# Design review: an antibody Fv against ThiS

The target is thiamine biosynthesis protein ThiS from Thermodesulfobacteriota: MQISLNGEKVESERQTLMELILGTGLDPASVVAEVNLKVIRQNSWTKITINEGDDIELLSFVGGG

The starting Fv, numbered sequentially along each chain: VH: QVQLVQSGAEVKKPGSSVKVSCKASGGTLSSNSSSWVRQAPGQGLEWMGWIDTKLDYENYAQKFQGRVIITADESSNTAYMELNSLKSEDTAVYYCAKKTRKEEIGGMTIGLNAFDIWGQGTMVTVSS VL: DIVLTQTPLSLPVSLGDQASISCRSSQSVESLLGINYLHWYLQKPGQSPKLLIYKVSNRFSGVPDRFSGSGSGTDFTLKISRVEAEDLGVYFCSQGVPGQPTTFGAGTKLELK

Backbone model:
């Protein structure tokens, strides 16, 4: 299925938001995830299934310290 | 520097279970993830699975699904791998390992996703 | 699962030789972000594996510059420009594609002739 990830079209299997985030290689502790302009809290990432045409924005914070 | 110290060698009978411990020491006491890899005598490396307790997430290699349980106790900074229904082919050295290194790429924090820290290994022998 | 095929399985050398080890993957080792997660580990006799090269070509901390990694697509190579005694052991390629089960090549034993 096709989704938008950070403004780019990508092919994605039907999977949870957690699985999508893990598949990016981003450090989960540094990620803020939005699905269709709504922030999804980390404890809900396993409960959200990615659907055809979803607009997903993953924001990663630099240099935590 | 974080070090991983594993429990001692074990001799087990077929059909029994083993639980190997892996304690992180010498640095950050928090351990959010734990991976396990085994190596049969004279053989290569075989990934068994991993957990991340902060994410409340786990994944096991299909070969071990239903027989392996990986857990962690954050208060003691110790992870455990339990392998049930042991067979002679489970004779191996069992390693715990961690992926701790990260890089900043294009304003993003990305893990190396490589095992940069390994325990010393625990020999488990399964024989009658 | 992504299968990694290493060649050769045994590589006899003299000290000072150049050594080259190949790893071929059955499919792409790229993440969703286009990063290749092909790694190399060295296991010296009686020791745990240690990370040597990560993400194709990057030397891990403390790894001498005589080690270099290269490759693209599904074909990857580890080279040692001048083998030293401390380099002897078994080299494993591994893929760490995020979200995928980790797999390892069968290993290449670098040993003295």
């Amino acid at each position: 299925m096709q989704i938008s990830l950070n403004g780019e079209k990508v092919e994605s299997e039907r999977q949870t938001l957690m699985e999508l985030i893990l598949g990016t290689g981003l450090d989960p502790a540094s990620v803020v995830a939005e699905v269709n302009l709504k922030v999804i809290r980390q404890n809900s990432w396993t409960k959200i299934t990615i659907n055809e045409g979803d607009d997903i924005e993953l924001l990663s914070f630099v240099g935590g310290g | 520097q974080v070090q991983l110290v594993q429990s001692g060698a074990e001799v087990k009978k077929p059909g029994s279970s083993v639980k190997v411990s892996c304690k992180a020491s010498g640095g950050t006491l928090s351990s959010n993830s734990s991976s396990w890899v085994r190596q049969a005598p004279g053989q290569g490396l075989e990934w068994m699975g991993w957990i991340d307790t902060k994410l409340d997430y786990e994944n096991y290699a299909q070969k071990f699904q239903g027989r392996v349980i990986i857990t962690a106790d954050e208060s003691s900074n110790t992870a455990y791998m339990e392998l049930n229904s042991l067979k002679s082919e489970d004779t191996a050295v069992y390693y715990c390992a961690k992926k701790t290194r990260k890089e900043e790429i294009g304003g993003m924090t990305i893990g190396l996703n490589a095992f940069d820290i390994w325990g010393q290994g625990t020999m488990v022998t399964v024989s009658s | 699962d992504i299968v990694l095929t290493q060649t050769p399985l045994s590589l006899p050398v003299s000290l000072g030789d150049q050594a080259s080890i190949s790893c071929r993957s059955s499919q792409s080792v790229e993440s969703l972000l286009g990063i290749n997660y092909l790694h190399w580990y060295l296991q010296k006799p009686g020791q745990s594996p240690k990370l040597l090269i990560y993400k194709v070509s990057n030397r891990f901390s403390g790894v001498p510059d005589r080690f270099s990694g290269s490759g693209s697509g599904t074909d990857f190579t580890l080279k040692i420009s001048r083998v030293e005694a401390e380099d002897l052991g078994v080299y494993f390629c591994s893929q760490g594609v995020p979200g995928q089960p980790t797999t390892f090549g069968a290993g290449t034993k670098l040993e003295l002739k």

All structures and effects on binding were computed, not measured.

## The heavy-chain loops and light-chain CDR1

Round 1 made heavy-chain G107Y in CDR3, where the glycine grazed target Ser60 and Val62. Predicted binding was about the same. Small contacts appeared elsewhere, but the tyrosine still only brushed those residues, suggesting it had no pocket to fill. The starting design remained the current lead.

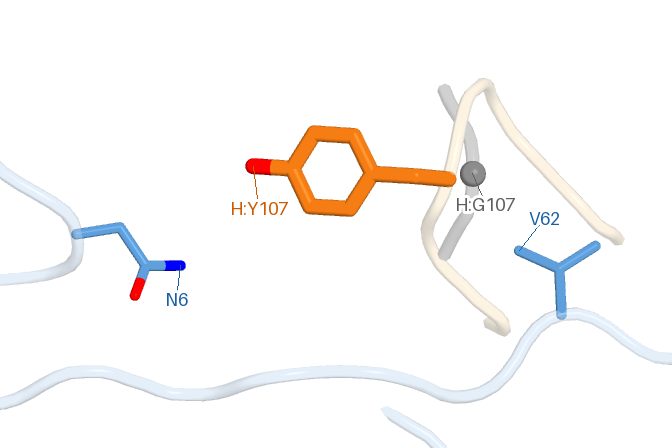
Heavy-chain G107Y near target Asn6 and Val62, with the old side chain gray, the new one orange and target residues blue. Here and below, any dashes link polar atoms that lie close in one sampled model; the text follows the consensus of the predictions, so the two can differ.

Round 2 combined heavy-chain L55K + light-chain Y37H. Leu55, in CDR2, rested against target Met18, Pro28 and Gln42, while Tyr37, in CDR1, skimmed Thr24 and Gly25. Predicted affinity was far lower, and both changes were dropped. No reliable pose emerged, and neither change could be blamed individually.

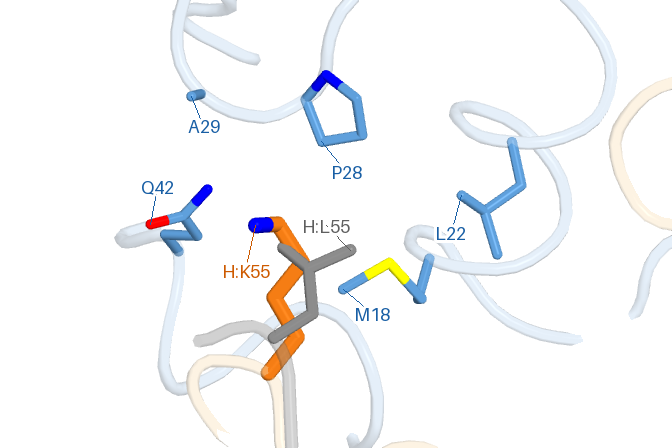
Heavy-chain L55K with target Met18, Leu22, Pro28, Ala29 and Gln42.

Round 3 replaced the same leucine on the Met18 and Pro28 patch through heavy-chain L55Y alone. This was predicted to harm binding and was discarded. The pose was uncertain, though a rigid ring may fit this patch less well than leucine.

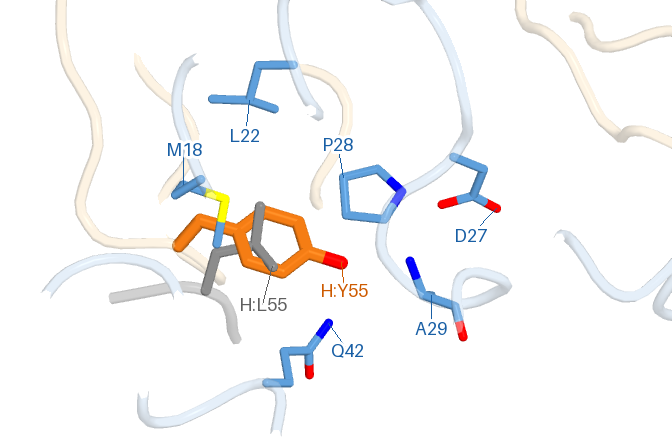
Heavy-chain L55Y with target Met18, Pro28 and Gln42.

Round 4 made light-chain Y37W, enlarging the ring beside target Thr24 and Gly25. The prediction was that binding would probably be compromised, so tyrosine stayed. Without a dependable pose, crowding was only a possible explanation.

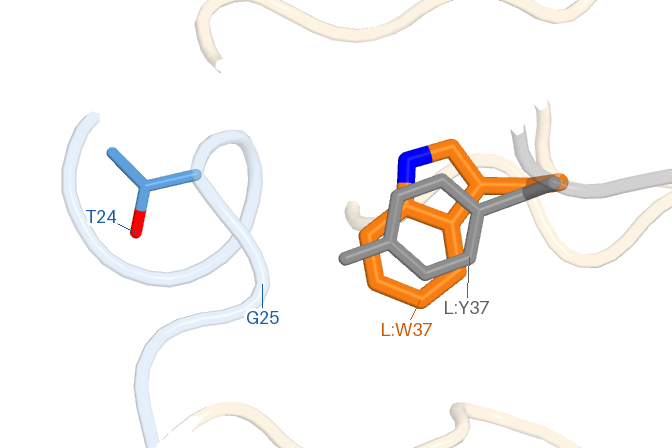
Light-chain Y37W beside target Thr24 and Gly25.

Round 5 paired heavy-chain L55K, at the Met18 patch, with light-chain S31G, whose serine lightly touched target Gly23 and Thr24. The modelled grip was far looser, and the pair was dropped. Again no pose was trustworthy. Lys55 was a suspect, shared with round 2, but was never tested alone.

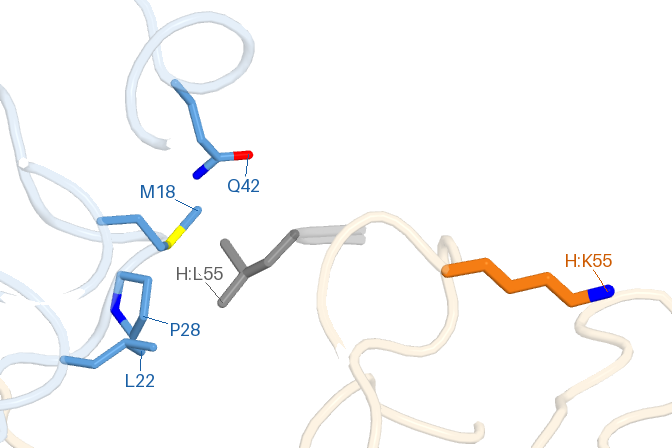
Heavy-chain L55K, laid onto the earlier design's pose, with target Met18, Leu22, Pro28 and Gln42.

Round 6 made light-chain L32I, where leucine lay against Gly23 and Thr24 of a target helix. Predicted binding stayed roughly level. Isoleucine kept Thr24 and exchanged Gly23 for Val10, apparently an even trade. The current lead was unchanged.

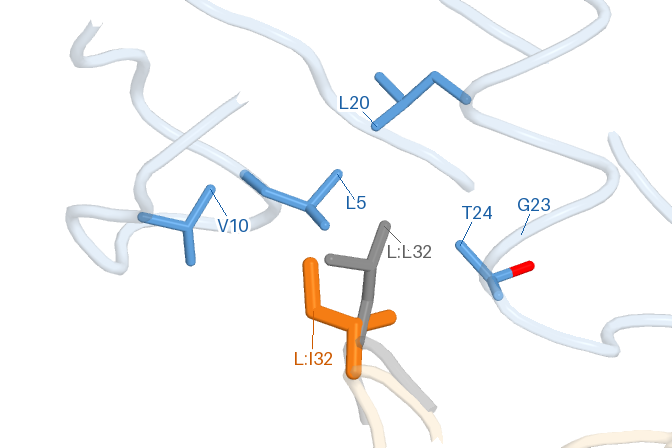
Light-chain L32I with target Val10, Gly23 and Thr24.

## The CDR3 loops and their neighbors

Round 7 combined heavy-chain T109L + light-chain Q100K. Thr109 lay against target Asp27, made hydrogen bonds through its backbone to Asp27 and Ser60, and bonded to the backbone of Phe61. Gln100 had no stable contact. Predicted binding was stronger, and this became the current lead. Leucine gave up the Phe61 bond, kept the other two and added packing against Ser30, while Lys100 made no lasting contact. The extra packing may have helped, but neither change was isolated.

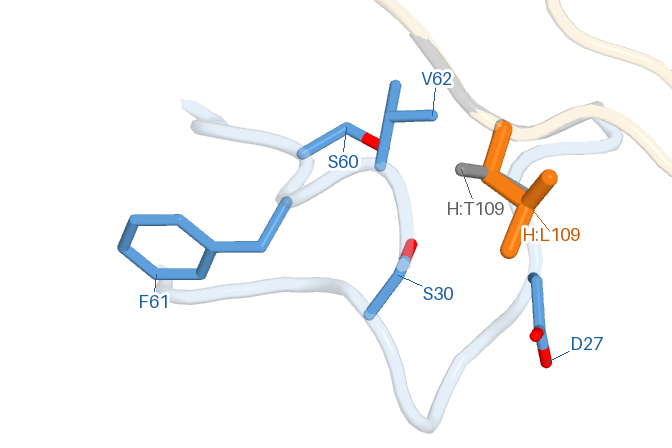
Heavy-chain T109L with target Asp27, Ser30, Ser60 and Phe61.

Round 8 tried heavy-chain L55R + L109F, replacing the leucines at target Met18, Pro28 and Gln42 and at Asp27 and Ser30. Predicted affinity was about the same, so neither was kept. Arginine retained the old contacts, reached Ala29 and Trp45, and hydrogen-bonded to Gln42. Phenylalanine preserved the backbone bonds and shifted its packing from Asp27 toward Phe61 and Val62. Heavy-chain Glu104 and light-chain Leu32 lost contacts, perhaps offsetting these gains.

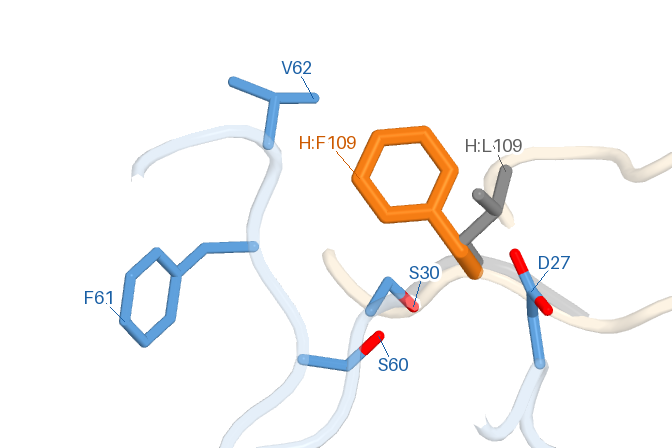
Heavy-chain L109F with target Asp27, Ser30, Phe61 and Val62.

Round 9 made heavy-chain L29S + I110M. Leu29, in CDR1, had no consistent target contact, and Ile110 leaned on target Leu26. The pair was predicted to benefit binding and entered the current lead. Methionine covered both Gly25 and Leu26, while Ser29 stayed off the interface. A flexible nonpolar side chain plausibly suited this loop, although the credit could not be divided.

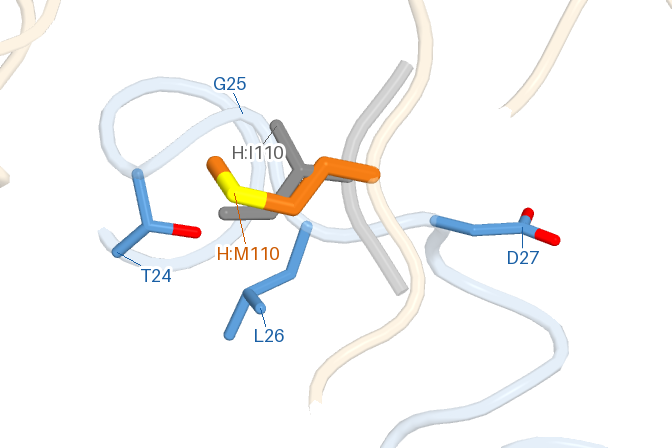
Heavy-chain I110M against target Gly25 and Leu26.

Round 10 made heavy-chain G107S at the glycine skirting target Ser60 and Val62. Binding was expected to be essentially untouched, and glycine stayed. Like tyrosine, serine made only glancing contact, suggesting this side chain mattered little.

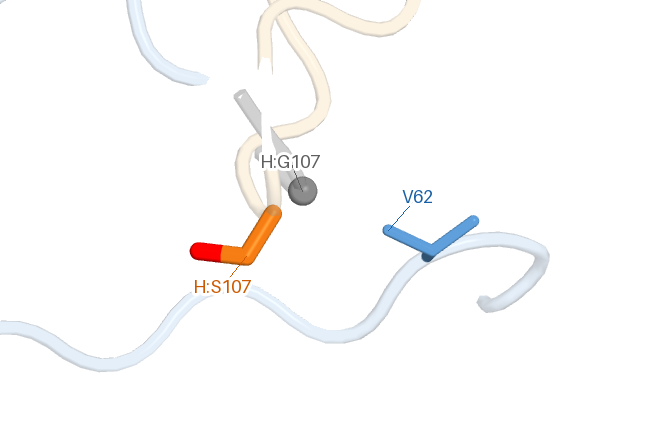
Heavy-chain G107S near target Val62.

Round 11 made light-chain P98D, where proline sat against target Gly23 and Gly25. The modelled grip was tighter, and the change joined the current lead. Asp98 packed against Leu22, and its backbone hydrogen-bonded to Arg14. On the same chain, Lys100 gained a salt bridge to target Glu13, Ser31 met Thr24, and Leu32 reached Ser12. Removing proline's ring may have let the loop settle differently, so the gain need not have come from aspartate's charge.

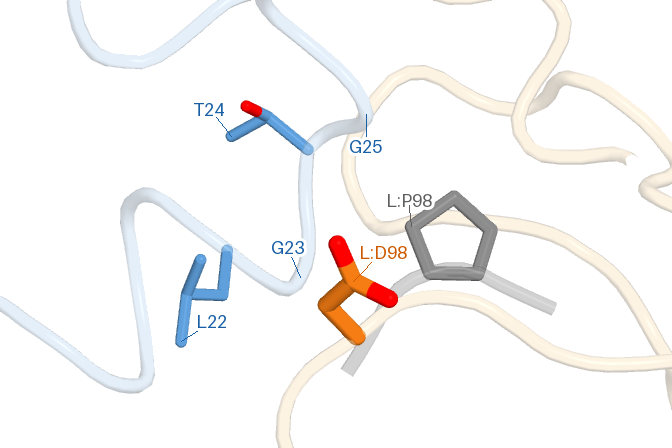
Light-chain P98D with target Leu22, Gly23 and Gly25.

## Around the target helix and the loops facing it

Round 12 combined heavy-chain E104R + light-chain S31H, whose original residues touched target Val62 and Thr24 respectively. Predicted binding fell sharply, and both were dropped. Arginine still met Val62, and histidine moved onto Gly23, bonding to its backbone. Light-chain Leu32 gained target Leu5 but lost Ser12 and Gly23, including a backbone hydrogen bond. Histidine may have displaced its neighbor, though the charge reversal could also have contributed.

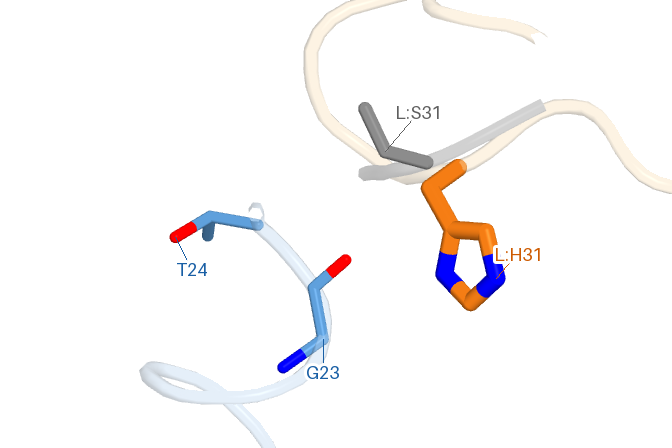
Light-chain S31H beside target Gly23 and Thr24.

Round 13 tried heavy-chain Y57M + light-chain S31I. Tyr57, in CDR2, covered target Met18 and Leu22, and Ser31 touched Thr24. Predicted binding was much weaker, so the current lead stood. No reliable pose was available to distinguish losing the ring from enlarging position 31.

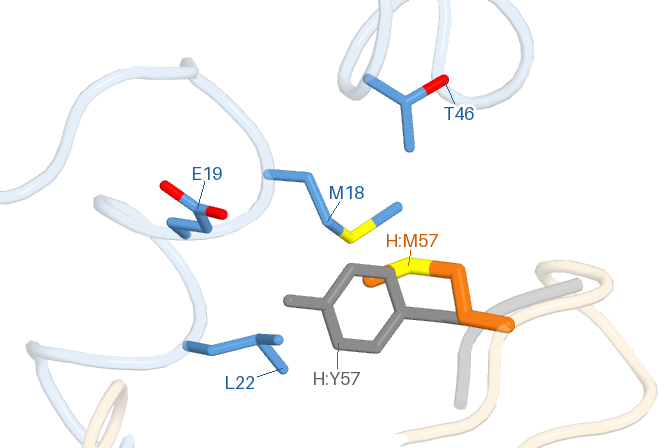
Heavy-chain Y57M, laid onto the earlier design's pose, with target Met18, Glu19, Leu22 and Thr46.

Round 14 made heavy-chain L55P at the contact with target Met18, Pro28 and Gln42. Predicted affinity was lower, and leucine stayed. Proline kept all three partners and added Trp45, so the contacts did not explain the loss. Its backbone constraint may have strained the loop.

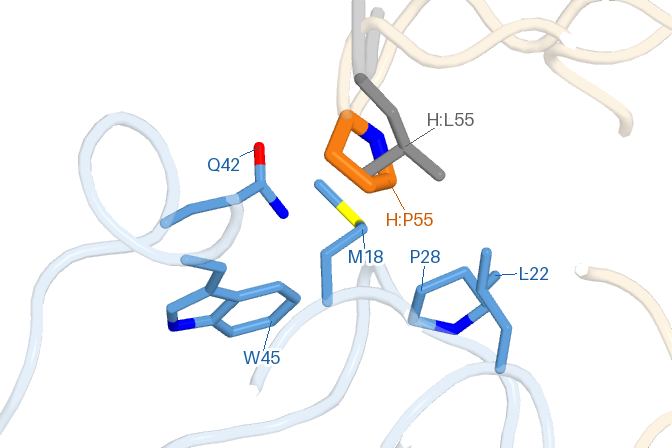
Heavy-chain L55P with target Met18, Pro28, Gln42 and Trp45.

Round 15 paired heavy-chain Y57I + light-chain L32M. Tyr57 lay across target Met18 and Leu22, while Leu32 touched Ser12, Leu20, Gly23 and Thr24 and shared a backbone bond with Gly23. The pair was predicted to be very harmful to binding and was discarded. Methionine kept everything and added Leu5 and Val10, whereas isoleucine lost Leu22. Together with round 13, this pointed toward the missing tyrosine, without isolating it.

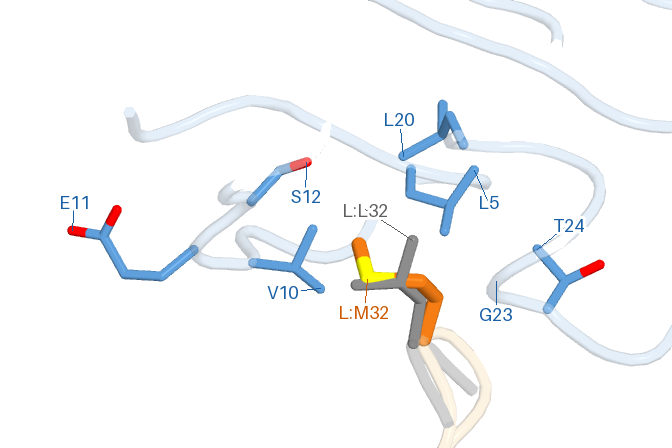
Light-chain L32M with target Leu5, Val10, Ser12, Leu20, Gly23 and Thr24.

Round 16 made heavy-chain N113G, at a CDR3 position with no persistent target contact. The prediction was that binding would probably improve, and this became the current lead. Glycine made no contact either, and light-chain Ser31 lost target Thr24, so the contacts offered no explanation. Added backbone freedom may have helped the loop sit comfortably.

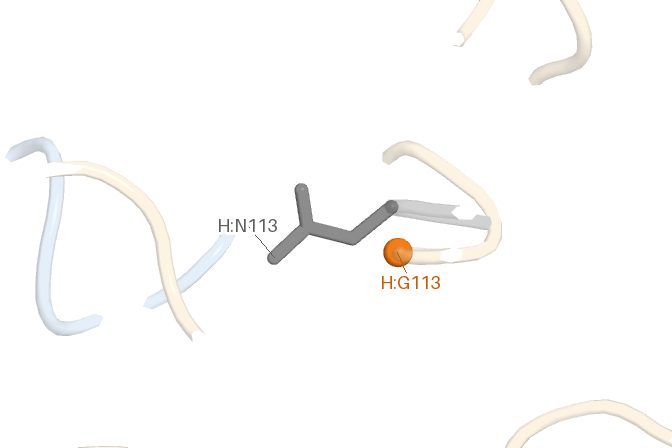
Heavy-chain N113G, with no target residue close enough to be drawn.

Round 17 made light-chain L33D, where leucine nestled against target Thr24 and Leu26. The modelled grip was far looser, and the change was dropped. Aspartate lost Leu26 and only grazed Thr24. Contacts shifted elsewhere too, with heavy-chain Tyr57 losing its hydrogen bond to target Glu19. A short, charged side chain probably could not replace leucine on this nonpolar spot.

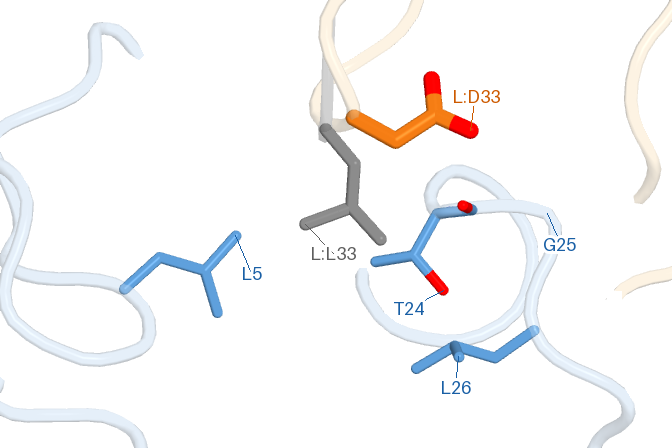
Light-chain L33D with target Leu5, Thr24, Gly25 and Leu26.

## The whole interface

The best design came from round 16 and carried heavy-chain L29S + T109L + I110M + N113G and light-chain P98D + Q100K. Its modelled interface was confident, and its predicted binding was far better than the start's.

Its sequence: VH: QVQLVQSGAEVKKPGSSVKVSCKASGGTSSSNSSSWVRQAPGQGLEWMGWIDTKLDYENYAQKFQGRVIITADESSNTAYMELNSLKSEDTAVYYCAKKTRKEEIGGMLMGLGAFDIWGQGTMVTVSS VL: DIVLTQTPLSLPVSLGDQASISCRSSQSVESLLGINYLHWYLQKPGQSPKLLIYKVSNRFSGVPDRFSGSGSGTDFTLKISRVEAEDLGVYFCSQGVDGKPTTFGAGTKLELK

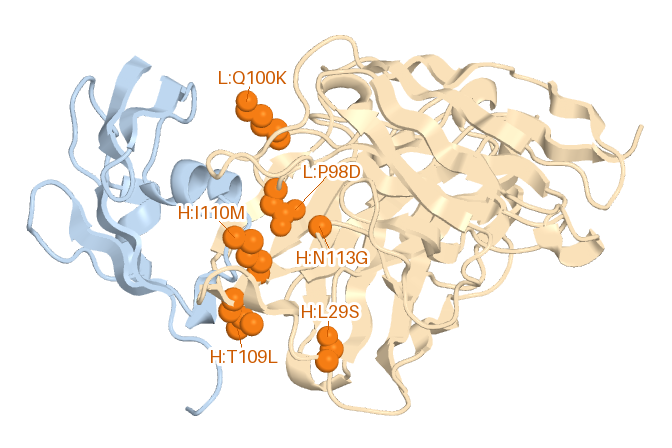
The final complex, with the target pale blue, the binder pale orange and side chains that differ from the start as orange spheres.

The predictions favored nonpolar cover along the target's helix and the following loop. Heavy-chain Trp50, Leu55 and Tyr57 covered target Met18, Leu22 and Pro28, with Tyr57 also bonding to Glu19. Light-chain Leu32 and Leu33, with heavy-chain Met108 and Met110, covered target Gly23 through Leu26. Heavy-chain position 109 supplied backbone bonds to target Asp27 and Ser60, and leucine suited it.

Salt bridges joined heavy-chain Lys102 to target Asp27 and light-chain Lys100 to target Glu13, although Lys100 also sat near the like-charged Arg14. Aspartate was favored over proline at light-chain 98, and glycine over asparagine at heavy-chain 113. Heavy-chain 107 appeared indifferent to the side chains tried.

The predictions argued against aspartate at light-chain 33, tryptophan at light-chain 37, and tyrosine or proline at heavy-chain 55. On evidence from paired changes only, they also discouraged lysine at heavy-chain 55, reversing the charge of heavy-chain Glu104, and replacing heavy-chain Tyr57 or light-chain Ser31.